User: The target is a phage tail protein from Enterobacteriaceae.

Target sequence: MNLTENVKVSTLSVLNNIQPVTNSLSTGRGRDVFSLVTFDYQLEAANYSGNSRLKGQFNMEFLVSPMPGNKQPLSGYDEIVQYFDDNYLPVFIGNNINVLWVNYGSSTLITDKTTGSSSIVFTINIEAIEKRI

Starting minibinder sequence: SRRMREMLRELVRLAKRLFPADPAKAEAVEKIEEYLEKGDEVTEEDDMDLFDVLIFLESRGKNLLENNPDVDKEEIKRFIEIAKEAEDML

Modelled complex:
């Protein structure tokens, strides 16, 4: 099991579920687009009686962009953080990740001067260990 | 061992002082106290469970140290050190 890939996939999976959007009522515009901009990590072994499990600190920076036709994302930073905090645990457990700590860093609003469209850059930092087999 | 039990008791005392309102800490403390009550009857599985608890508490200590300038840094560093030493003894 690759702890690094599982943390990345799990984090994006939670974020991508924030707003299941029905196109029939929203003029077909869909949902916000989440992109991983920066993924920095440090790994170390956590050894019990000769058994080595990987433990890591994963620092992730995300961009959330509005879909074409929208001036800003459907979700604000506070909504994103609240959703992630409320919903991440089952997803990470299901991917064999034991989360030790989640830190919600900062956010920055970026506005495209040409279109007036805004995106949000934000961080989620996770310390995690492989689940025991 | 006697030293392990002494370290775990100190860890519990410090955890209660450093994280008074943390529900996850309360669960971790309970698991350590259960381990201590078993004495010589602890099993391999109990040791593995304790290891996971110690890893969790170490993480809580490090994050408290980094994110809270108002706490006693020497006390937090001692807490982290005890958790790490206990991990290494298992």
């Amino acid at each position: 099991m690759n702890l690094t890939e599982n943390v990345k996939v799990s984090t994006l999976s939670v974020l991508n579920n924030i707003q299941p959007v029905t196109n029939s009522l929203s003029t077909g515009r869909g949902r916000d687009v989440f992109s991983l901009v920066t993924f920095d990590y440090q790994l170390e072994a956590a050894n019990y009686s000769g058994n080595s499990r990987l433990k890591g600190q994963f620092n992730m920076e995300f961009l959330v962009s509005p879909m074409p036709g929208n001036k800003q994302p459907l979700s604000g930073y506070d909504e994103i953080v609240q959703y992630f905090d409320d919903n991440y645990l089952p997803v990470f457990i299901g991917n064999n990740i034991n989360v030790l700590w989640v830190n919600y860093g900062s956010s920055t609003l970026i506005t495209d001067k040409t279109t007036g469209s805004s995106s949000i850059v934000f961080t989620i930092n996770i310390e995690a260990i492989e689940k025991r087999i | 061992s006697r030293r392990m039990r002494e370290m775990l008791r100190e860890l519990v005392r410090l955890a209660k002082r450093l994280f008074p309102a943390d529900p996850a800490k309360a669960e971790a403390v309970e698991k350590i106290e259960e381990y201590l009550e078993k004495g010589d009857e602890v099993t391999e599985e109990d040791d593995m469970d304790l290891f996971d608890v110690l890893i969790f508490l170490e993480s809580r200590g490090k994050n408290l140290l980094e994110n809270n300038p108002d706490v006693d840094k020497e006390e937090i560093k001692r807490f982290i050190e005890i958790a790490k030493e206990a991990e290494d003894m298992l």

Model: The structures and effects described here come from computation, so they are plausible predictions that no measurement has verified.

User: What happens if the binder's arginine 60 and asparagine 63 both go to tryptophan?

Model: Predicted affinity falls sharply, and no reliable pose emerges. In the starting design, our reference, both residues lie on helix 3 against the target's Trp101, with Asn63 also hydrogen bonding to it. Paired bulky rings may crowd that spot, though either could be responsible.

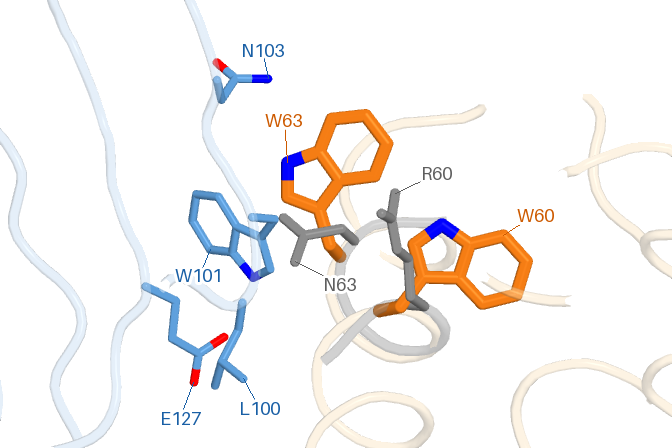
Arginine 60 and asparagine 63 to tryptophan near target Trp101 and Asn103, with old side chains gray, new ones orange and target residues blue. In every panel, a dashed line is a polar contact in that particular model; the text follows the consensus of the predictions, so the two can differ.

User: What about aspartate 47 to asparagine with asparagine 63 to tyrosine?

Model: These mutations are predicted to improve binding, and the mutant becomes the reference. Binder residue 47 rests against target Tyr48 either way. Tyr63 still packs on target Trp101, but reaches target Asn103 to pack and hydrogen bond there instead. Nearby, binder Ser59 gains a hydrogen bond to Trp101, Phe56 meets target Leu100, and Arg60 leaves Trp101 to bond with Leu100's backbone. Binder Lys62 also no longer sits near the like-charged target Lys55. This rearrangement may explain the gain, but neither mutation can claim it alone.

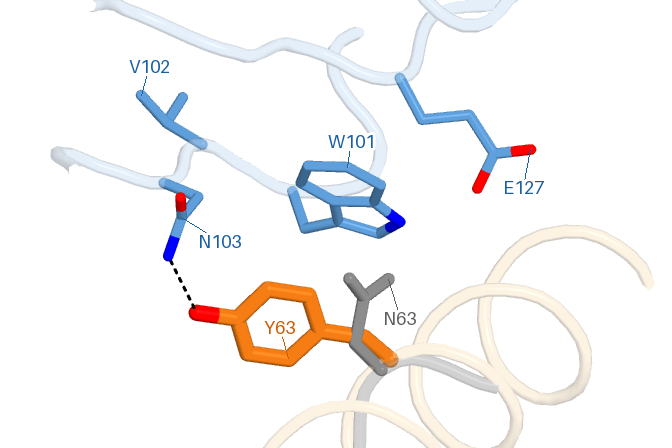
Asparagine 63 to tyrosine, with target Trp101 and Asn103.

User: And methionine 48 to glutamate with tyrosine 63 to asparagine?

Model: Predicted affinity falls, so the reference stands. Binder Glu48 keeps methionine's contacts with target Tyr48 and Arg132 and adds a salt bridge to the arginine. However, Asn63 loses target Asn103, the hydrogen bonds just gained by binder Ser59 and Arg60 disappear, and Lys62 again approaches target Lys55. An added salt bridge evidently does not guarantee a gain.

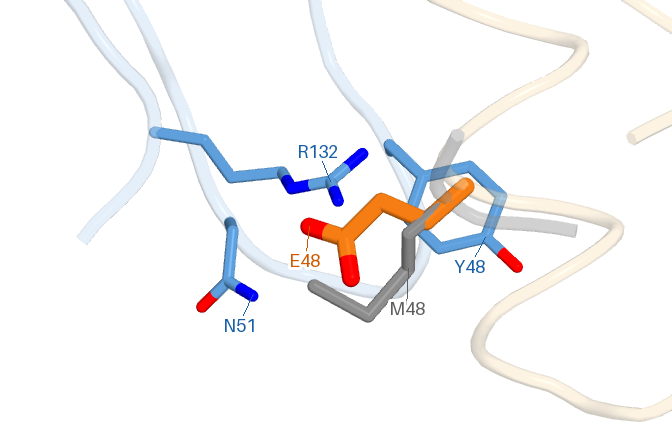
Methionine 48 to glutamate, with target Tyr48 and Arg132.

User: How about methionine 48 to arginine and aspartate 52 to serine?

Model: The pair is predicted to impair binding severely, leaving no dependable pose. Binder Asp52, on helix 3, normally forms salt bridges with target Arg53 and Arg132, and Met48 packs against Arg132. Removing a negative charge while adding a positive one probably suits this basic patch poorly.

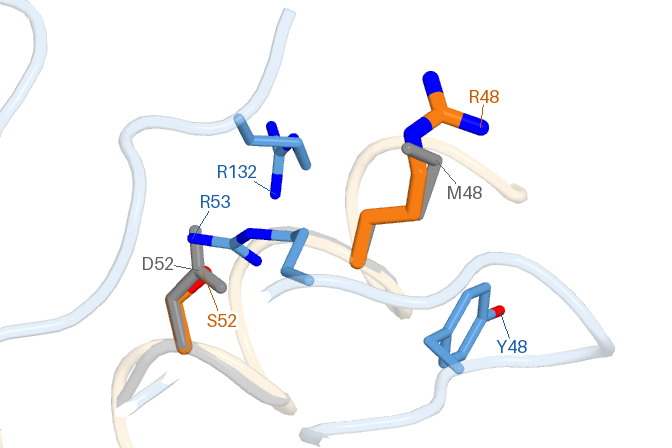
Aspartate 52 to serine and methionine 48 to arginine, overlaid on the reference pose, with target Tyr48, Arg53 and Arg132.

User: What does aspartate 52 to leucine do alongside tyrosine 63 to serine?

Model: Predicted affinity drops steeply, and the binder cannot be placed with confidence. Leucine is near aspartate in size but cannot pair with the target's arginines, while serine is probably too short to cover target Trp101 and Asn103 as tyrosine does. Either loss could matter.

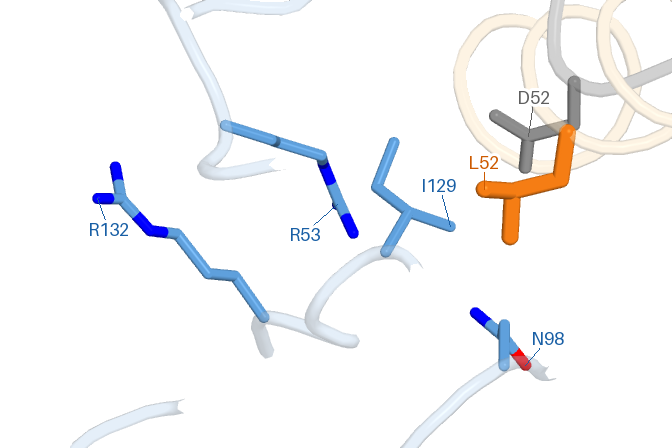
Aspartate 52 to leucine, with target Arg53 and Arg132.

User: What if arginine 60 goes to asparagine and glutamate 87 to glutamine?

Model: Predicted affinity rises, making this the new reference. Binder Asn60 keeps arginine's hydrogen bond to the backbone of target Leu100, perhaps more economically, since a shorter side chain has less freedom to lose. Residue 87, on helix 4, has no lasting target contact in either form, and binder Phe51 loses its packing on target Ala46. The contacts do not really explain the gain.

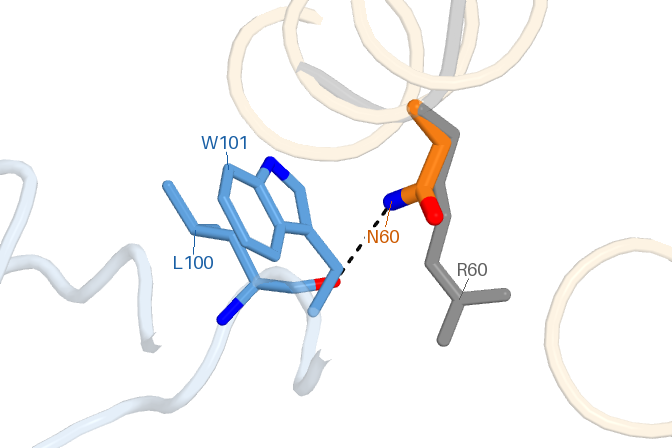
Arginine 60 to asparagine, with target Leu100 and Trp101.

User: And glutamate 44 to valine with tyrosine 63 to phenylalanine?

Model: A large loss of binding is predicted, with no trustworthy pose. In the reference, binder Glu44 on helix 3 packs against target Tyr48 and hydrogen bonds to it, while Tyr63 bonds to target Asn103. Neither replacement side chain can hydrogen bond, so the mutant may lose a polar anchor at each end of the interface.

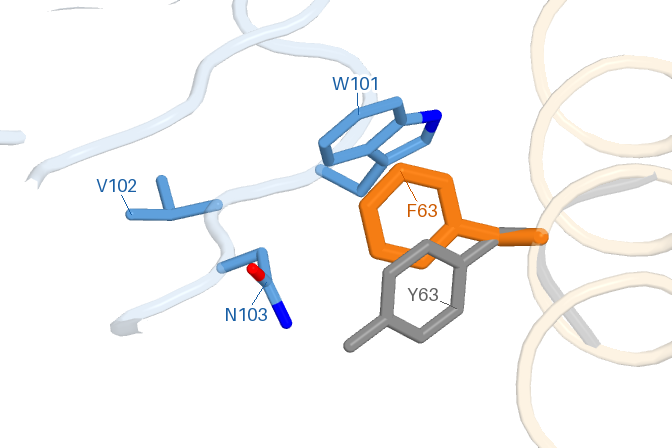
Tyrosine 63 to phenylalanine, overlaid on the reference pose, with target Trp101 and Asn103.

User: What about valine 42 to alanine with tyrosine 63 to asparagine?

Model: This combination is predicted to improve binding and is carried forward as the reference. Binder residue 42 lies in a loop, without persistent target contact before or after. Asn63 packs on target Trp101 and now keeps the hydrogen bond to Asn103, while binder Asn60 gains packing on Trp101. The same reversion accompanied a predicted loss earlier, so context may matter: Asn60 has since replaced arginine, and the partner mutation differs.

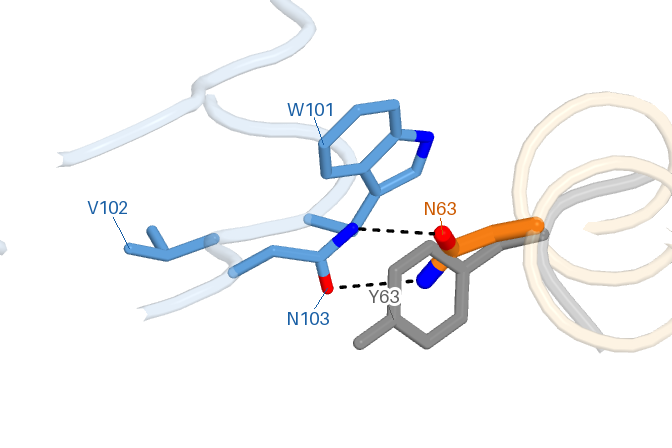
Tyrosine 63 to asparagine, with target Trp101 and Asn103.

User: How does phenylalanine 51 to tyrosine fare with asparagine 63 to valine?

Model: Predicted affinity falls, and the reference is kept. In it, binder Phe51 on helix 3 lies across target Ala46, Asn47 and Tyr48. Tyrosine adds a hydrogen bond to that Asn47's backbone but gives up Ala46. Val63 still touches target Trp101 but cannot bond to Asn103, and binder Asn60 slips off Trp101. The new bond apparently does not repay these losses.

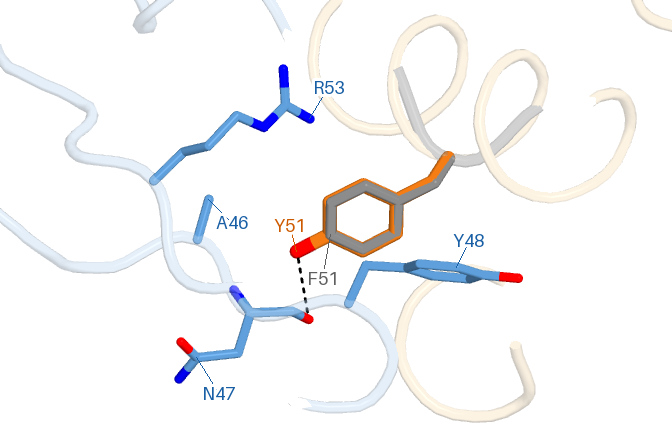
Phenylalanine 51 to tyrosine, with target Ala46, Asn47 and Tyr48.

User: And glutamate 44 to aspartate with phenylalanine 51 to leucine?

Model: They are predicted to impair binding greatly. Neither new residue holds a stable target contact: aspartate seems too short to reach target Tyr48, and leucine lacks the ring's broad face. Binder Met48 and Leu90 also lose Tyr48, so the cluster around it comes apart, although binder Ile55 picks up target Ile129.

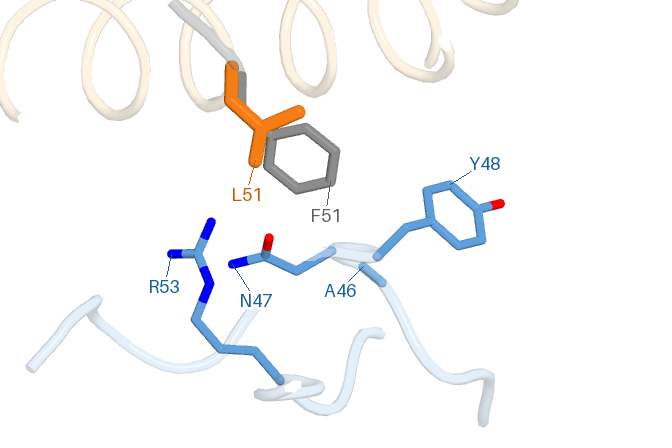
Phenylalanine 51 to leucine, with target Ala46, Asn47 and Tyr48.

User: What about aspartate 52 to asparagine and asparagine 63 to threonine?

Model: Predicted affinity plunges, and no convincing pose remains. Asn52 keeps aspartate's shape but lacks the charge for salt bridges with target Arg53 and Arg132. That suggests charge matters, though threonine could also contribute by falling short of target Asn103.

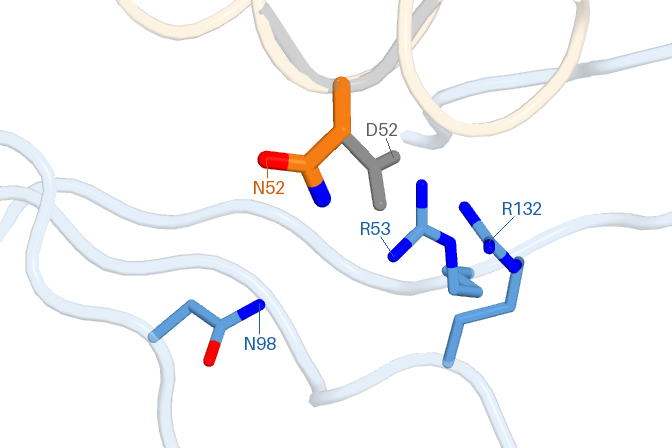
Aspartate 52 to asparagine, overlaid on the reference pose, with target Arg53 and Arg132.

User: What follows from phenylalanine 51 to methionine and leucine 90 to phenylalanine?

Model: The mutant is predicted to bind more weakly than the reference. Binder Met51 retains target Tyr48 but loses Ala46 and Asn47. At the binder's C-terminus, Phe90 packs on Tyr48 just as leucine does. Binder Ile55 gains target Ile129, while Glu44 stops packing on Tyr48. A flexible chain may cover this stretch of target strand less well than a flat ring.

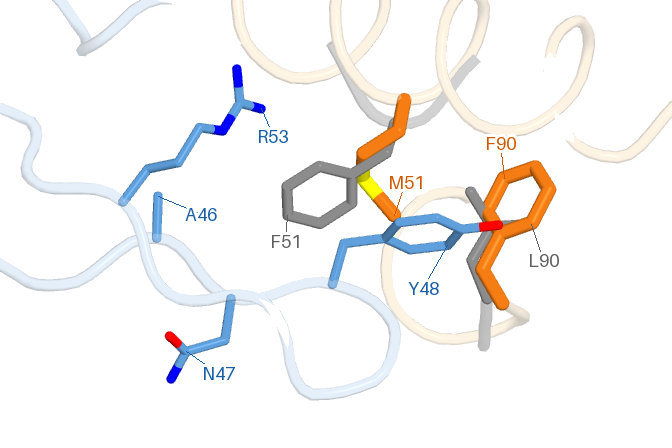
Phenylalanine 51 to methionine and leucine 90 to phenylalanine, with target Ala46, Asn47 and Tyr48.

User: And glutamate 45 to histidine with aspartate 52 to asparagine?

Model: Predicted affinity falls a long way, with no credible pose. Binder Glu45, on helix 3, only grazes target Arg132, so losing Asp52's salt bridges is the likelier cause. Both mutations, though, remove negative charge near that arginine.

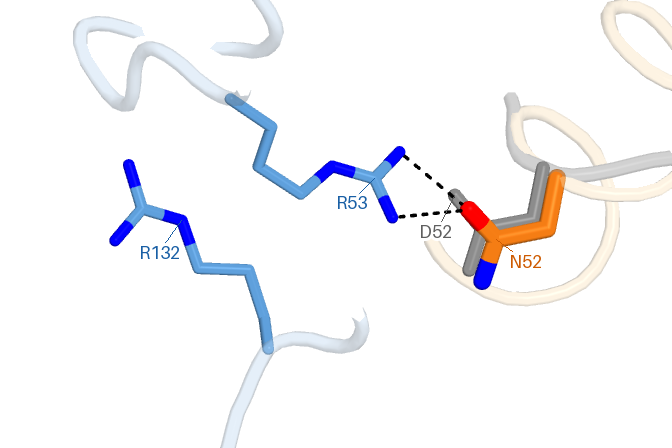
Aspartate 52 to asparagine, with target Arg53 and Arg132.

User: How about phenylalanine 51 to threonine and asparagine 67 to isoleucine?

Model: These are predicted to impair binding heavily, and the pose shifts. Binder Thr51 keeps only target Tyr48, from which binder Glu44 and Met48 come away. Residue 67 on helix 3 goes from brushing target Asn103 to brushing Trp101. Binder Ile55 now packs on target Tyr48 and Ile129, and Asn63 bonds to target Glu127, but these gains do not compensate. Losing the ring plausibly lets the helix resettle.

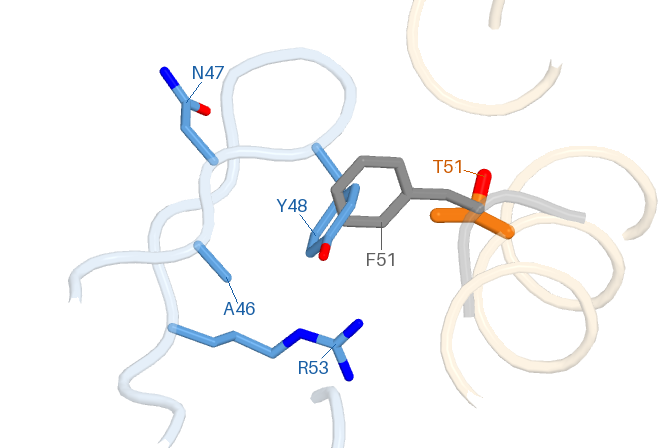
Phenylalanine 51 to threonine, with target Ala46, Asn47 and Tyr48.

User: What if glutamate 45 goes to lysine and serine 59 to tyrosine?

Model: Predicted affinity drops sharply, and the model finds no reliable placement. Binder Ser59, on helix 3, normally nestles against target Leu100 and hydrogen bonds to Trp101 and Glu127. Tyrosine may not fit there, and Lys45 could repel target Arg132.

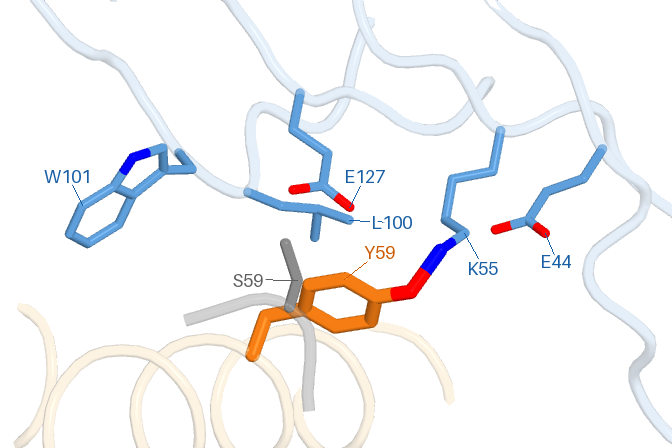
Serine 59 to tyrosine, with target Leu100, Trp101 and Glu127.

User: And asparagine 47 to valine with phenylalanine 51 to leucine?

Model: Predicted affinity falls, leaving the reference unchanged. Binder Val47 loses asparagine's faint contact with target Tyr48, and Leu51 holds Tyr48 but not target Ala46 or Asn47. Binder Glu44 lets go of Tyr48, and Met48 loses its backbone hydrogen bond to target Arg132, while Ile55 gains target Ile129. The predicted loss is milder than when leucine came with Asp44, hinting that the shorter acid adds its own cost.

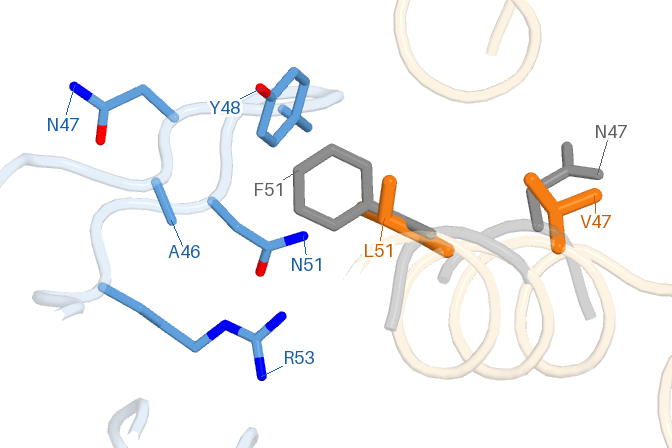
Phenylalanine 51 to leucine and asparagine 47 to valine, with target Ala46, Asn47 and Tyr48.

User: Which design is best overall?

Model: The current reference, whose interface is confidently modelled and whose predicted affinity is far above the start's. It carries valine 42 to alanine, aspartate 47 to asparagine, arginine 60 to asparagine and glutamate 87 to glutamine, with residue 63 back at asparagine.

Final sequence: SRRMREMLRELVRLAKRLFPADPAKAEAVEKIEEYLEKGDEATEEDNMDLFDVLIFLESNGKNLLENNPDVDKEEIKRFIEIAKEAQDML

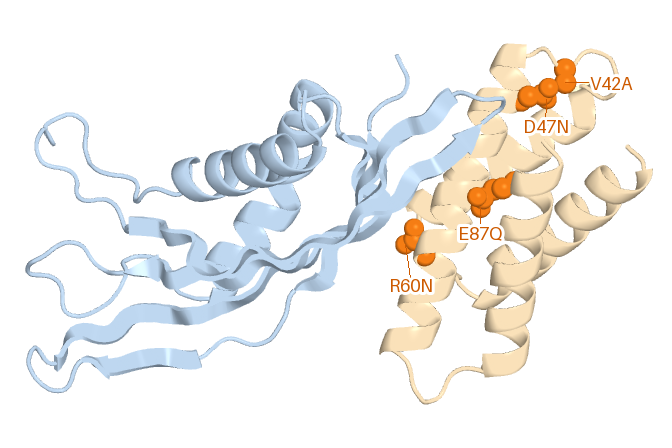
The whole final complex, with the target pale blue, the binder pale orange and side chains that differ from the start as orange spheres.

User: So what does this target want from a binder?

Model: The predictions favor a helix that serves three patches, though paired mutations leave individual contributions uncertain. At target Arg53 and Arg132, they favor negative charge, supplied by binder Asp52 with Asp49 also pairing with Arg132. Every mutant lacking Asp52 loses its pose.

Around target Tyr48, they favor a flat, nonpolar ring at binder position 51, backed by Met48, Leu90 and the long, hydrogen-bonding Glu44. No mutant replacing Phe51 matches its reference.

At target Leu100, Trp101 and Asn103, they favor hydrophobic packing from binder Ile55 and Phe56, a small Ser59 that also bonds to target Glu127, and hydrogen-bonding side chains at 60 and 63. Asparagine serves at both, and tyrosine is also accommodated at 63.

The predictions argue against neutralizing residue 52, adding positive charge near the target's arginines, shrinking residues 44 or 51, and putting bulky rings at 59 or 60.